Scientist: The target is a tellurite resistance protein from Alphaproteobacteria, possibly a single domain of it. Its binding site spans several helices and neighbouring loops.

Target sequence: MTIASGLEVTLSPQEALIYTMVLASAVDTSVKDEELRTMSGIVRGLPAFDGFDPDGVPGAVESCMQLISSGEHGVEEAIAVIRNSLPPKLRETAYALALDVIAADGKAEQEELRLLEMLRHRLDIDRLVAAGIERGARARWTRA

Starting binder: NDSEEEEAALLRAYERAYNSTRRKLQREAAAHGPDSPEAKAYRRALIRIRLVYQVKLWLIRHA

Computed backbone of the complex, before any changes:
């Protein structure tokens, strides 16, 4: 971990992915338990989290919530920390995970769609690539 | 001004939710102690209410 002037915070790649999921969850207050369950399943089941202790998830979630809720600039700080800490190869992974968290309870509301568009832009994800990820998420979350 | 109306409505909704939940926490802590499962849940809810407010406010301001 490197600390630079101006209190720059650097996360592990896995912590950056967790921060992304927390940010995505913050638009919908009605289904908090389902989103947390989805995050736990993701951490346990994906190669991006190999070697990450699942017991560290609550602490990472708490840190993210405190940062975002800290004031007027908290969301911008959280996005900056995510971008600074997230390896470029995991940007599409982060977008896919944000989608999974939002989709866990069915359809996304307008505010969730705006957040996803902001994330796509801030993570420098091509529009066509994002559309493919969105299509895949619909396929995985479709009910029988 | 549509943005000002949206922010004012958001602030009112936030204040109602935060104060309602804070009162529930106060009653629960008085009745069953500050560490009851329900008191802990209300404290988490207060943090989430503020989190949601900050994110929604940010979305309005950057729309």
């Amino acid at each position: 971990m490197t600390i630079a002037s101006g209190l720059e915070v650097t996360l592990s790649p896995q912590e950056a992915l967790i921060y992304t999921m927390v940010l995505a969850s913050a638009v919908d207050t009605s289904v908090k338990d389902e989103e947390l369950r989805t995050m736990s399943g993701i951490v346990r089941g994906l190669p991006a989290f190999d070697g990450f202790d699942p017991d560290g998830v609550p602490g990472a979630v708490e840190s993210c919530m405190q940062l975002i809720s800290s004031g007027e600039h908290g969301v911008e700080e959280a996005i900056a920390v995510i971008r600074n800490s997230l390896p470029p190869k995991l940007r599409e992974t982060a977008y896919a995970l944000a989608l999974d968290v939002i989709a866990a309870d069915g359809k996304a509301e307008q505010e969730e769609l705006r957040l996803l568009e902001m994330l796509r832009h801030r993570l420098d994800i091509d529009r066509l690539v994002a559309a493919g990820i969105e299509r895949g998420a619909r396929a995985r979350w479709t009910r029988a | 001004n549509d943005s000002e109306e949206e922010e004012a409505a958001l602030l009112r909704a936030y204040e109602r939710a935060y104060n309602s939940t804070r009162r529930k926490l106060q009653r629960e802590a008085a009745a069953h102690g500050p560490d009851s499962p329900e008191a802990k849940a209300y404290r988490r809810a207060l943090i989430r209410i503020r989190l949601v407010y900050q994110v929604k406010l940010w979305l309005i301001r950057h729309a």

How do they meet?

Colleague: The binder's second helix lies across the target's Ala26, Met65, Ile68, Val75 and Met118, with acidic residues nearby. All the structures and binding effects we discuss are computed, not measured.

Scientist: Take W58F/L59R/H62Y/A63S. The binder's Trp58 rests on the target's Val75, Ile79 and Met118 and hydrogen-bonds to Glu76. Leu59 meets target Glu111 and Arg114, while His62 and Ala63 only graze the surface.

Colleague: This mutant is predicted to bind far more weakly, so the start remains the working design. It has no reliable placement, leaving the responsible mutation unclear.

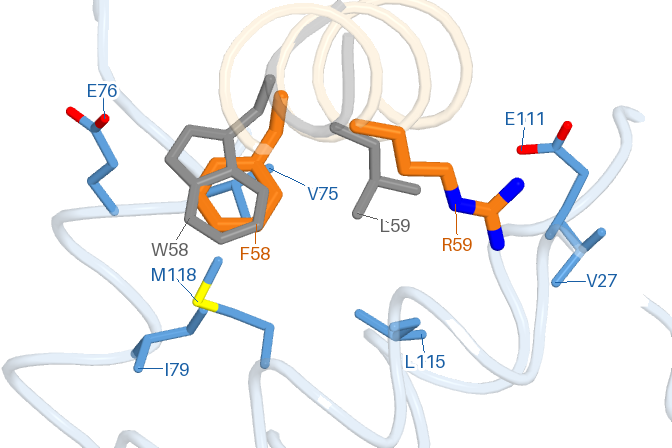
W58F and L59R near target Val75, Glu76 and Glu111, with old side chains gray, new ones orange and target residues blue. Here and below, any dashes link polar atoms that lie close in one sampled model; some don't hold up in repeat predictions, and the text doesn't count them.

Scientist: What about Q54N/R61G? Gln54 touches target Ser69, and Arg61 forms a salt bridge with target Glu72.

Colleague: The modelled interaction is essentially unchanged, and neither mutation is kept. Asn54 hydrogen-bonds to the target backbone at Ile68 and Gly71, while Gly61 makes no lasting contact. The bridge may be dispensable, or its loss offset.

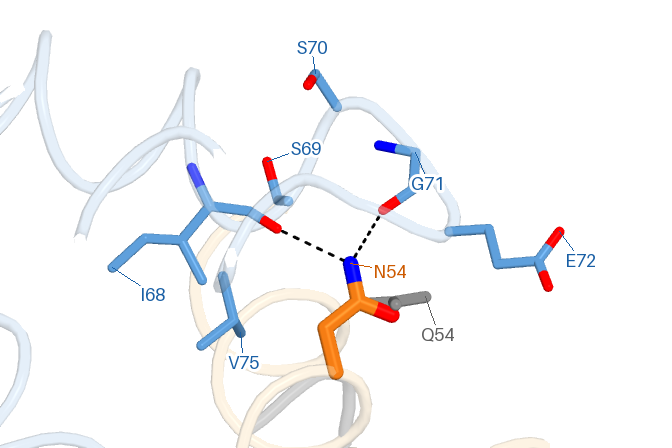
Q54N beside target Ile68, Ser69 and Gly71.

Scientist: And R44H/V52F? Arg44 has no steady partner, and Val52 sits against target Ala26 and Thr29.

Colleague: The pair is predicted to destabilize the complex. The mutant's position is uncertain, though phenylalanine might crowd that target loop.

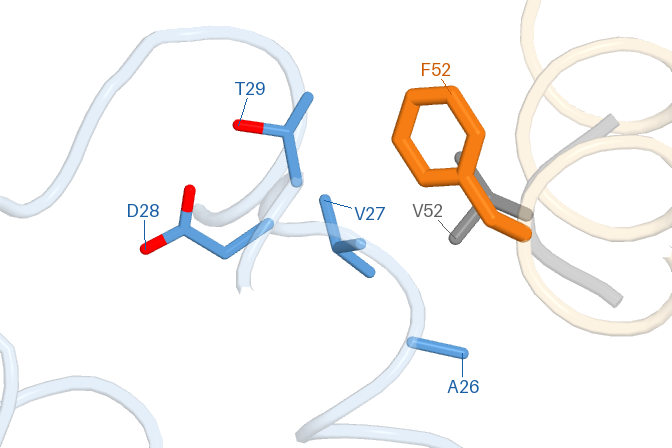
V52F beside target Ala26 through Thr29.

Scientist: In K48's place the start has arginine, which hydrogen-bonds to the target backbone at Ser25 and Asp28 and pairs with Glu35. Leu51 covers target Ala26, Met65 and Ile68. What does R48K/L51M do?

Colleague: The modelled interaction gets much stronger, and this becomes the working design. Lys48 lies against target Val31 and Met65. Met51 keeps leucine's partners and adds target Val22, so its flexible chain may fill this hydrophobic patch better, though neither mutation is isolated.

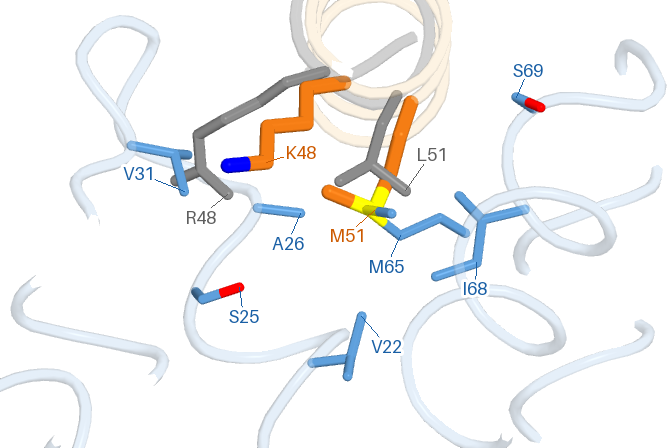
R48K and L51M among target Val22, Val31, Met65 and Ile68.

Scientist: How does R50Y/L59M fare? Arg50 contacts target Ser69, and Leu59 now meets target Arg114 and Leu115.

Colleague: It is predicted to bind more weakly. Both positions retain their partners and Met59 adds target Met118, but binder Lys48 leaves target Met65. These contacts don't clearly explain the decline.

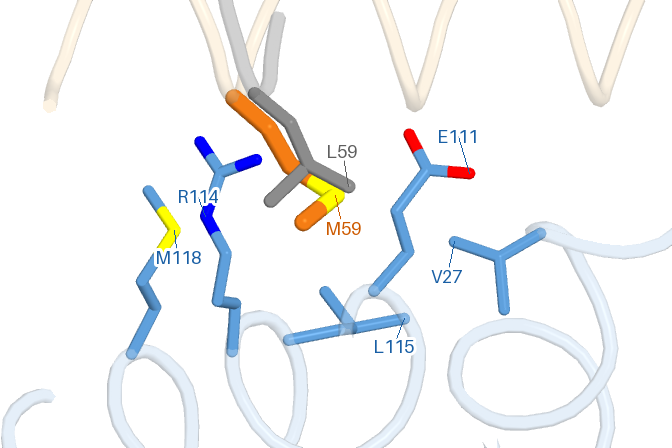
L59M near target Arg114, Leu115 and Met118.

Scientist: Consider R50N/Q54Y/W58G/H62S. Arg50 and Gln54 touch target Ser69 and Gly71, Trp58 covers the target's Val75 patch, and His62 brushes its edge.

Colleague: Strong destabilization is predicted, with no dependable arrangement. Glycine removes the whole indole ring and favors helices poorly, a plausible cause among several.

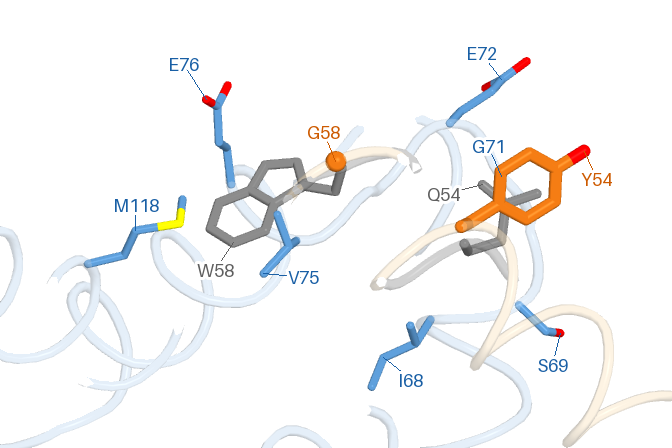
Q54Y and W58G near target Gly71, Val75 and Glu76.

Scientist: What of I47A/R50K/M51G/Q54R? Ile47 contacts target Met65 and Gln66, Met51 occupies the target's Val22 patch, and Arg50 and Gln54 meet target Ser69 and Gly71.

Colleague: The modelled interaction gets far weaker. Ala47 and Gly51 scarcely reach the target. Lys50 retains target Ser69 and Arg54 hydrogen-bonds to the target's Gly71 backbone, but lost hydrophobic packing probably outweighs that.

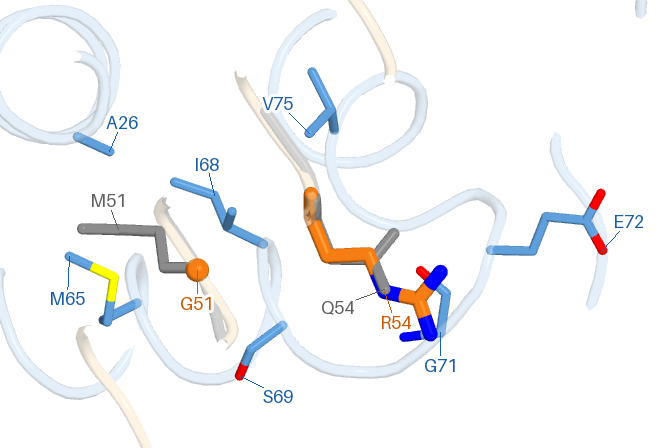
Q54R and M51G near target Met65, Ile68 and Gly71.

Scientist: And I47S/W58M, changing the isoleucine on target Met65 and Gln66 and the tryptophan bonded to target Glu76?

Colleague: This mutant is predicted to bind much more weakly. Ser47 keeps only target Met65, and Met58 only target Val75 and Met118. Thinner packing at either position could be responsible, despite a new backbone hydrogen bond from Met51 to target Ser69.

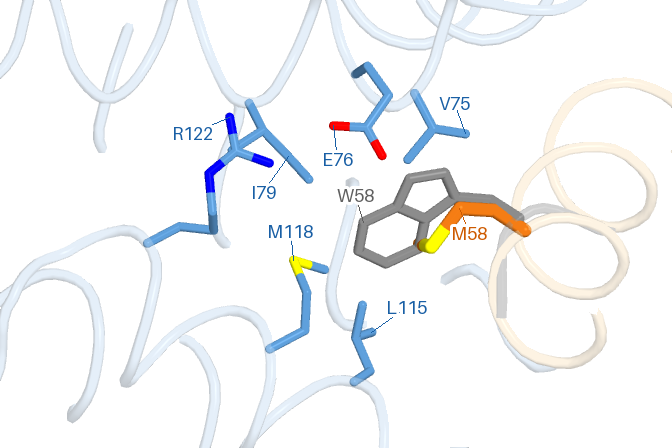
W58M among target Val75, Glu76, Ile79 and Met118.

Scientist: R50H/V52W replaces the arginine on target Ser69 and the valine on target Ala26 and Thr29. What happens?

Colleague: It is predicted to destabilize the complex greatly. His50 still meets Ser69, while Trp52 lies along target Val27 to Thr29 and hydrogen-bonds to the backbone. Bulk may suit this loop poorly, but the contacts don't settle it.

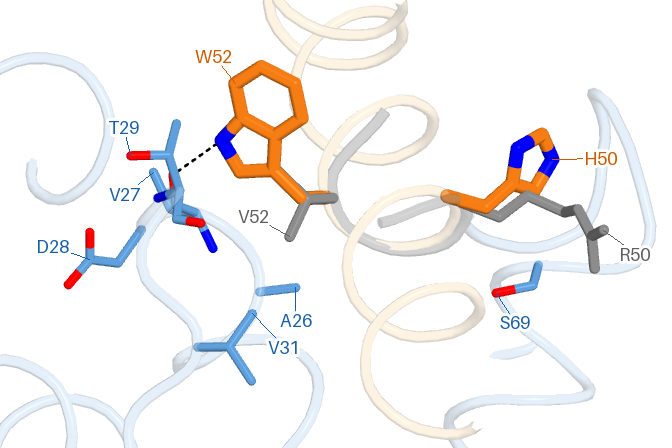
V52W and R50H near target Val27, Thr29 and Ser69.

Scientist: With those same starting contacts, what about R50K/V52S?

Colleague: Predicted binding holds level, and the working design stays. Lys50 keeps target Ser69. Ser52 touches target Thr29 and hydrogen-bonds to the backbone of Ala26 and Val27, suggesting that a small polar residue fits here too.

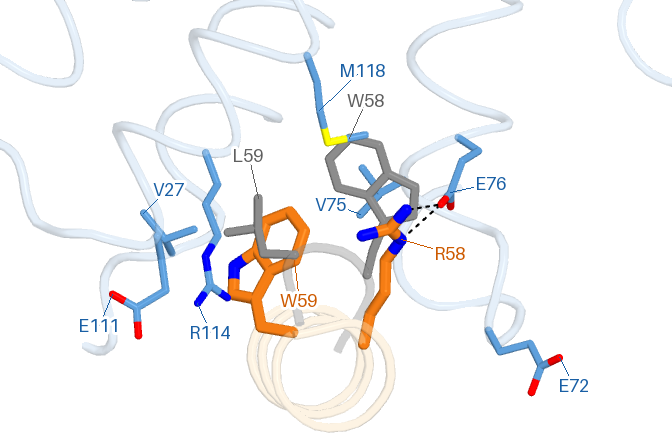
W58R and L59W near target Val75, Glu76, Arg114 and Met118.

Scientist: Before those mutations, in order, comes W58R/L59W. Trp58 spans target Val75, Glu76, Ile79 and Met118, and Leu59 meets target Arg114 and Leu115.

Colleague: The modelled interaction weakens sharply. Arg58 forms a salt bridge with target Glu76 but loses Ile79 and Met118. Trp59 reaches target Glu111, Arg114 and Met118, while binder Lys56 stops packing against Glu111. Charge pairing may be a poor substitute for ring packing.

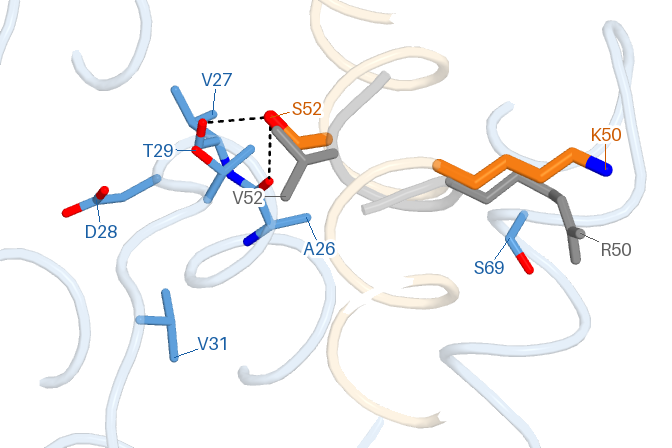
V52S and R50K near target Ala26, Val27 and Ser69.

Scientist: What about V52I/K56F? Val52 meets target Ala26 and Thr29, while Lys56 touches target Val27 and forms a salt bridge with Glu111.

Colleague: Far weaker binding is predicted, without a trustworthy docked structure. Phenylalanine cannot pair with glutamate, and isoleucine may crowd the loop.

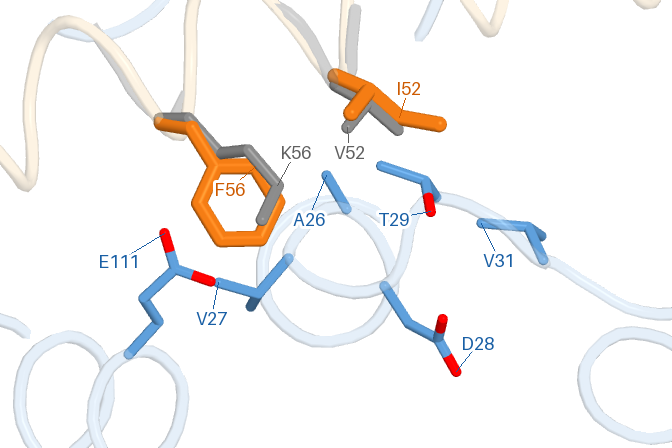
V52I and K56F, laid onto the earlier design's pose, near target Ala26, Thr29 and Glu111.

Scientist: And M51F/W58M? Met51 contacts target Val22, Ala26, Met65 and Ile68, and Trp58 covers the target's Val75 patch.

Colleague: The modelled interaction hardly changes, so neither is carried forward. Phe51 keeps methionine's partners, and Met58 holds target Val75 and Met118. Binder Glu6 gains a salt bridge to target Arg114 and Val55 reaches target Ile68, while Val52 loses its packing. Since I47S/W58M fares badly, either Ser47 is costly there or Phe51 compensates here.

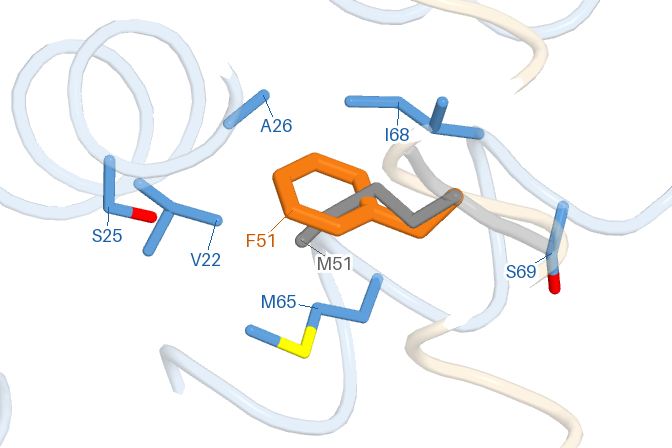
M51F among target Val22, Ala26, Met65 and Ile68.

Scientist: How about Q54L/H62Y? Gln54 rests on target Gly71, and His62 skims target Glu76 and Met118.

Colleague: The complex is predicted to be greatly destabilized. The binder sits differently, with Leu54 on target Ser25, Ala26 and Val31, and Tyr62 hydrogen-bonded to target Asp33. These more hydrophobic residues may favor a poorer arrangement.

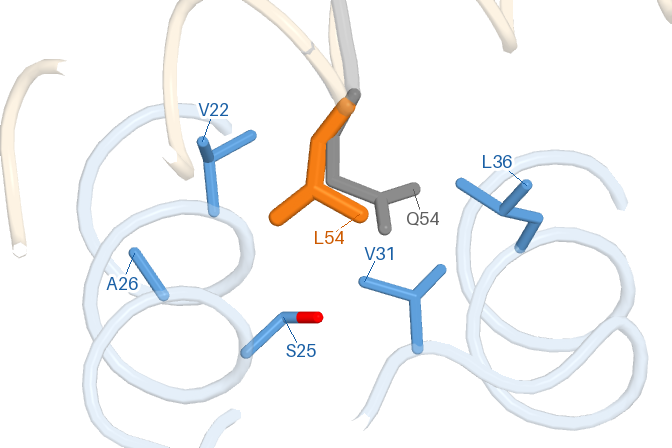
Q54L near target Ser25, Ala26 and Val31, with the old binder laid onto the new pose.

Scientist: Take S20A/K48R/H62N/A63S. Ser20, in the binder's first helix, has no steady target partner. Lys48 meets target Val31 and Met65, His62 brushes target Glu76 and Met118, and Ala63 touches target Arg114.

Colleague: This mutant is predicted to bind more tightly and becomes the working design. Arg48 keeps lysine's packing and adds hydrogen bonds to target Ser25 and the backbone of Ser25 and Asp28. Asn62 settles against target Met118, Ser63 only grazes Arg114, and Ala20 stays clear. Arginine's bonds plausibly help, though their share isn't isolated.

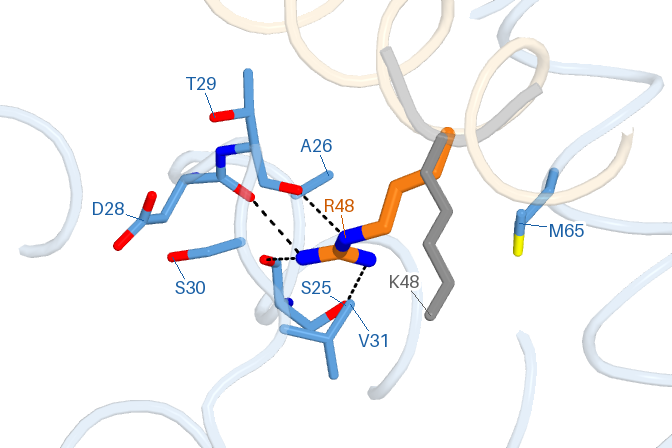
K48R among target Ser25, Asp28, Val31 and Met65.

Scientist: What does R44K/I47L/R48G/L59E do? Arg48 makes those bonds, Arg44 grazes target Met65, Ile47 meets target Met65 and Gln66, and Leu59 contacts target Glu111, Arg114 and Leu115.

Colleague: The modelled interaction gets much weaker, and no clear placement emerges. Glycine cannot supply arginine's side-chain bonds, and Glu59 might repel target Glu111.

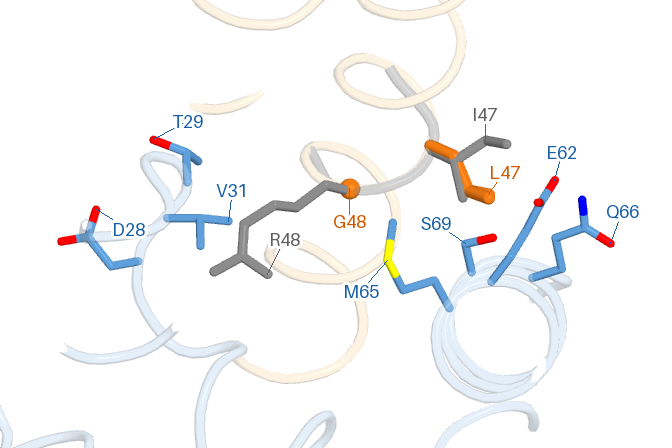
R48G and I47L, laid onto the earlier design's pose, near target Asp28, Met65 and Gln66.

Scientist: And R43K/R44A/Q54E/W58Y? Both arginines make little or no target contact, Gln54 meets target Gly71, and Trp58 covers the target's Val75 patch.

Colleague: Predicted binding is about the same, so the working design stands. Tyr58 lies on target Val75 and Ile79 and hydrogen-bonds to Glu76 and Arg122. Glu54 makes only glancing contacts, and Lys43 and Ala44 none that last. Another hydrogen-bonding ring apparently can replace tryptophan, although new bonds to target Ser69 and Arg114 may compensate.

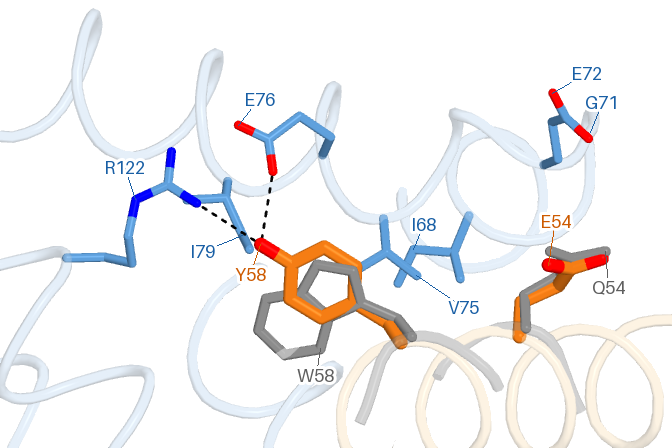
W58Y and Q54E near target Gly71, Val75, Glu76 and Arg122.

Scientist: What about V55L/L59Y? Val55 touches target Ala26, and Leu59 meets target Glu111, Arg114 and Leu115.

Colleague: Much weaker binding is predicted. The binder shifts, with Leu55 on target Arg114 and Leu115, Tyr59 on Arg114 alone, and Met51 losing target Val22. The larger side chains may push the helix out of place.

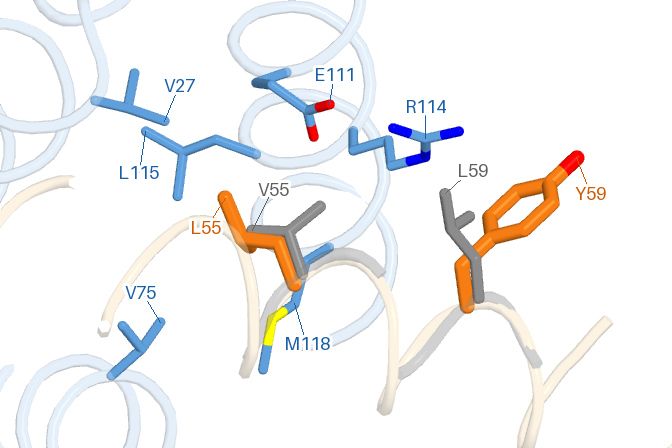
V55L and L59Y near target Arg114 and Leu115, with the old binder laid onto the new pose.

Scientist: Which design comes out best overall?

Colleague: The one carrying S20A/L51M/H62N/A63S, with Arg48 restored. It is predicted to bind far more tightly than the start, with a confidently modelled interface.

Final binder: NDSEEEEAALLRAYERAYNATRRKLQREAAAHGPDSPEAKAYRRALIRIRMVYQVKLWLIRNS

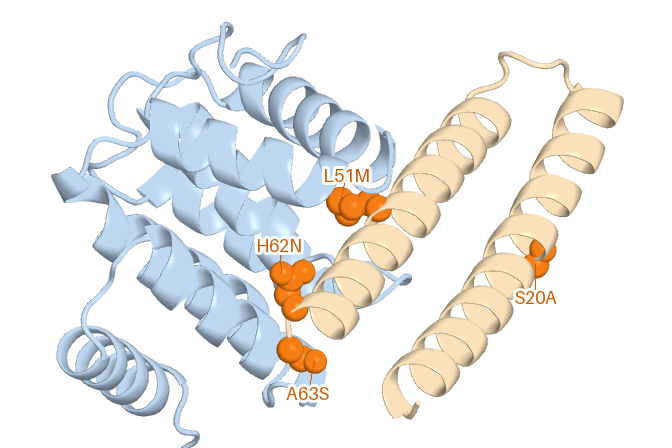
The final complex, with the target pale blue, the binder pale orange and side chains differing from the start as orange spheres.

Scientist: So what does this target want from a binder?

Colleague: The mutations come in groups, so individual preferences are inferences. The predictions favor a helix with methionine, or perhaps phenylalanine, at 51 against target Val22, Ala26, Met65 and Ile68, supported by Ile47. At 58 they favor a hydrogen-bonding ring, tryptophan or perhaps tyrosine, against target Val75, Glu76 and Ile79. Arg48 suits the backbone around target Ser25 and Asp28, and Lys56 pairs with target Glu111.

They also favor valine or serine at binder position 52, with Val55 and Leu59 retained. They disfavor added bulk at those positions, glycine at 48, 51 or 58, and very small residues at 47.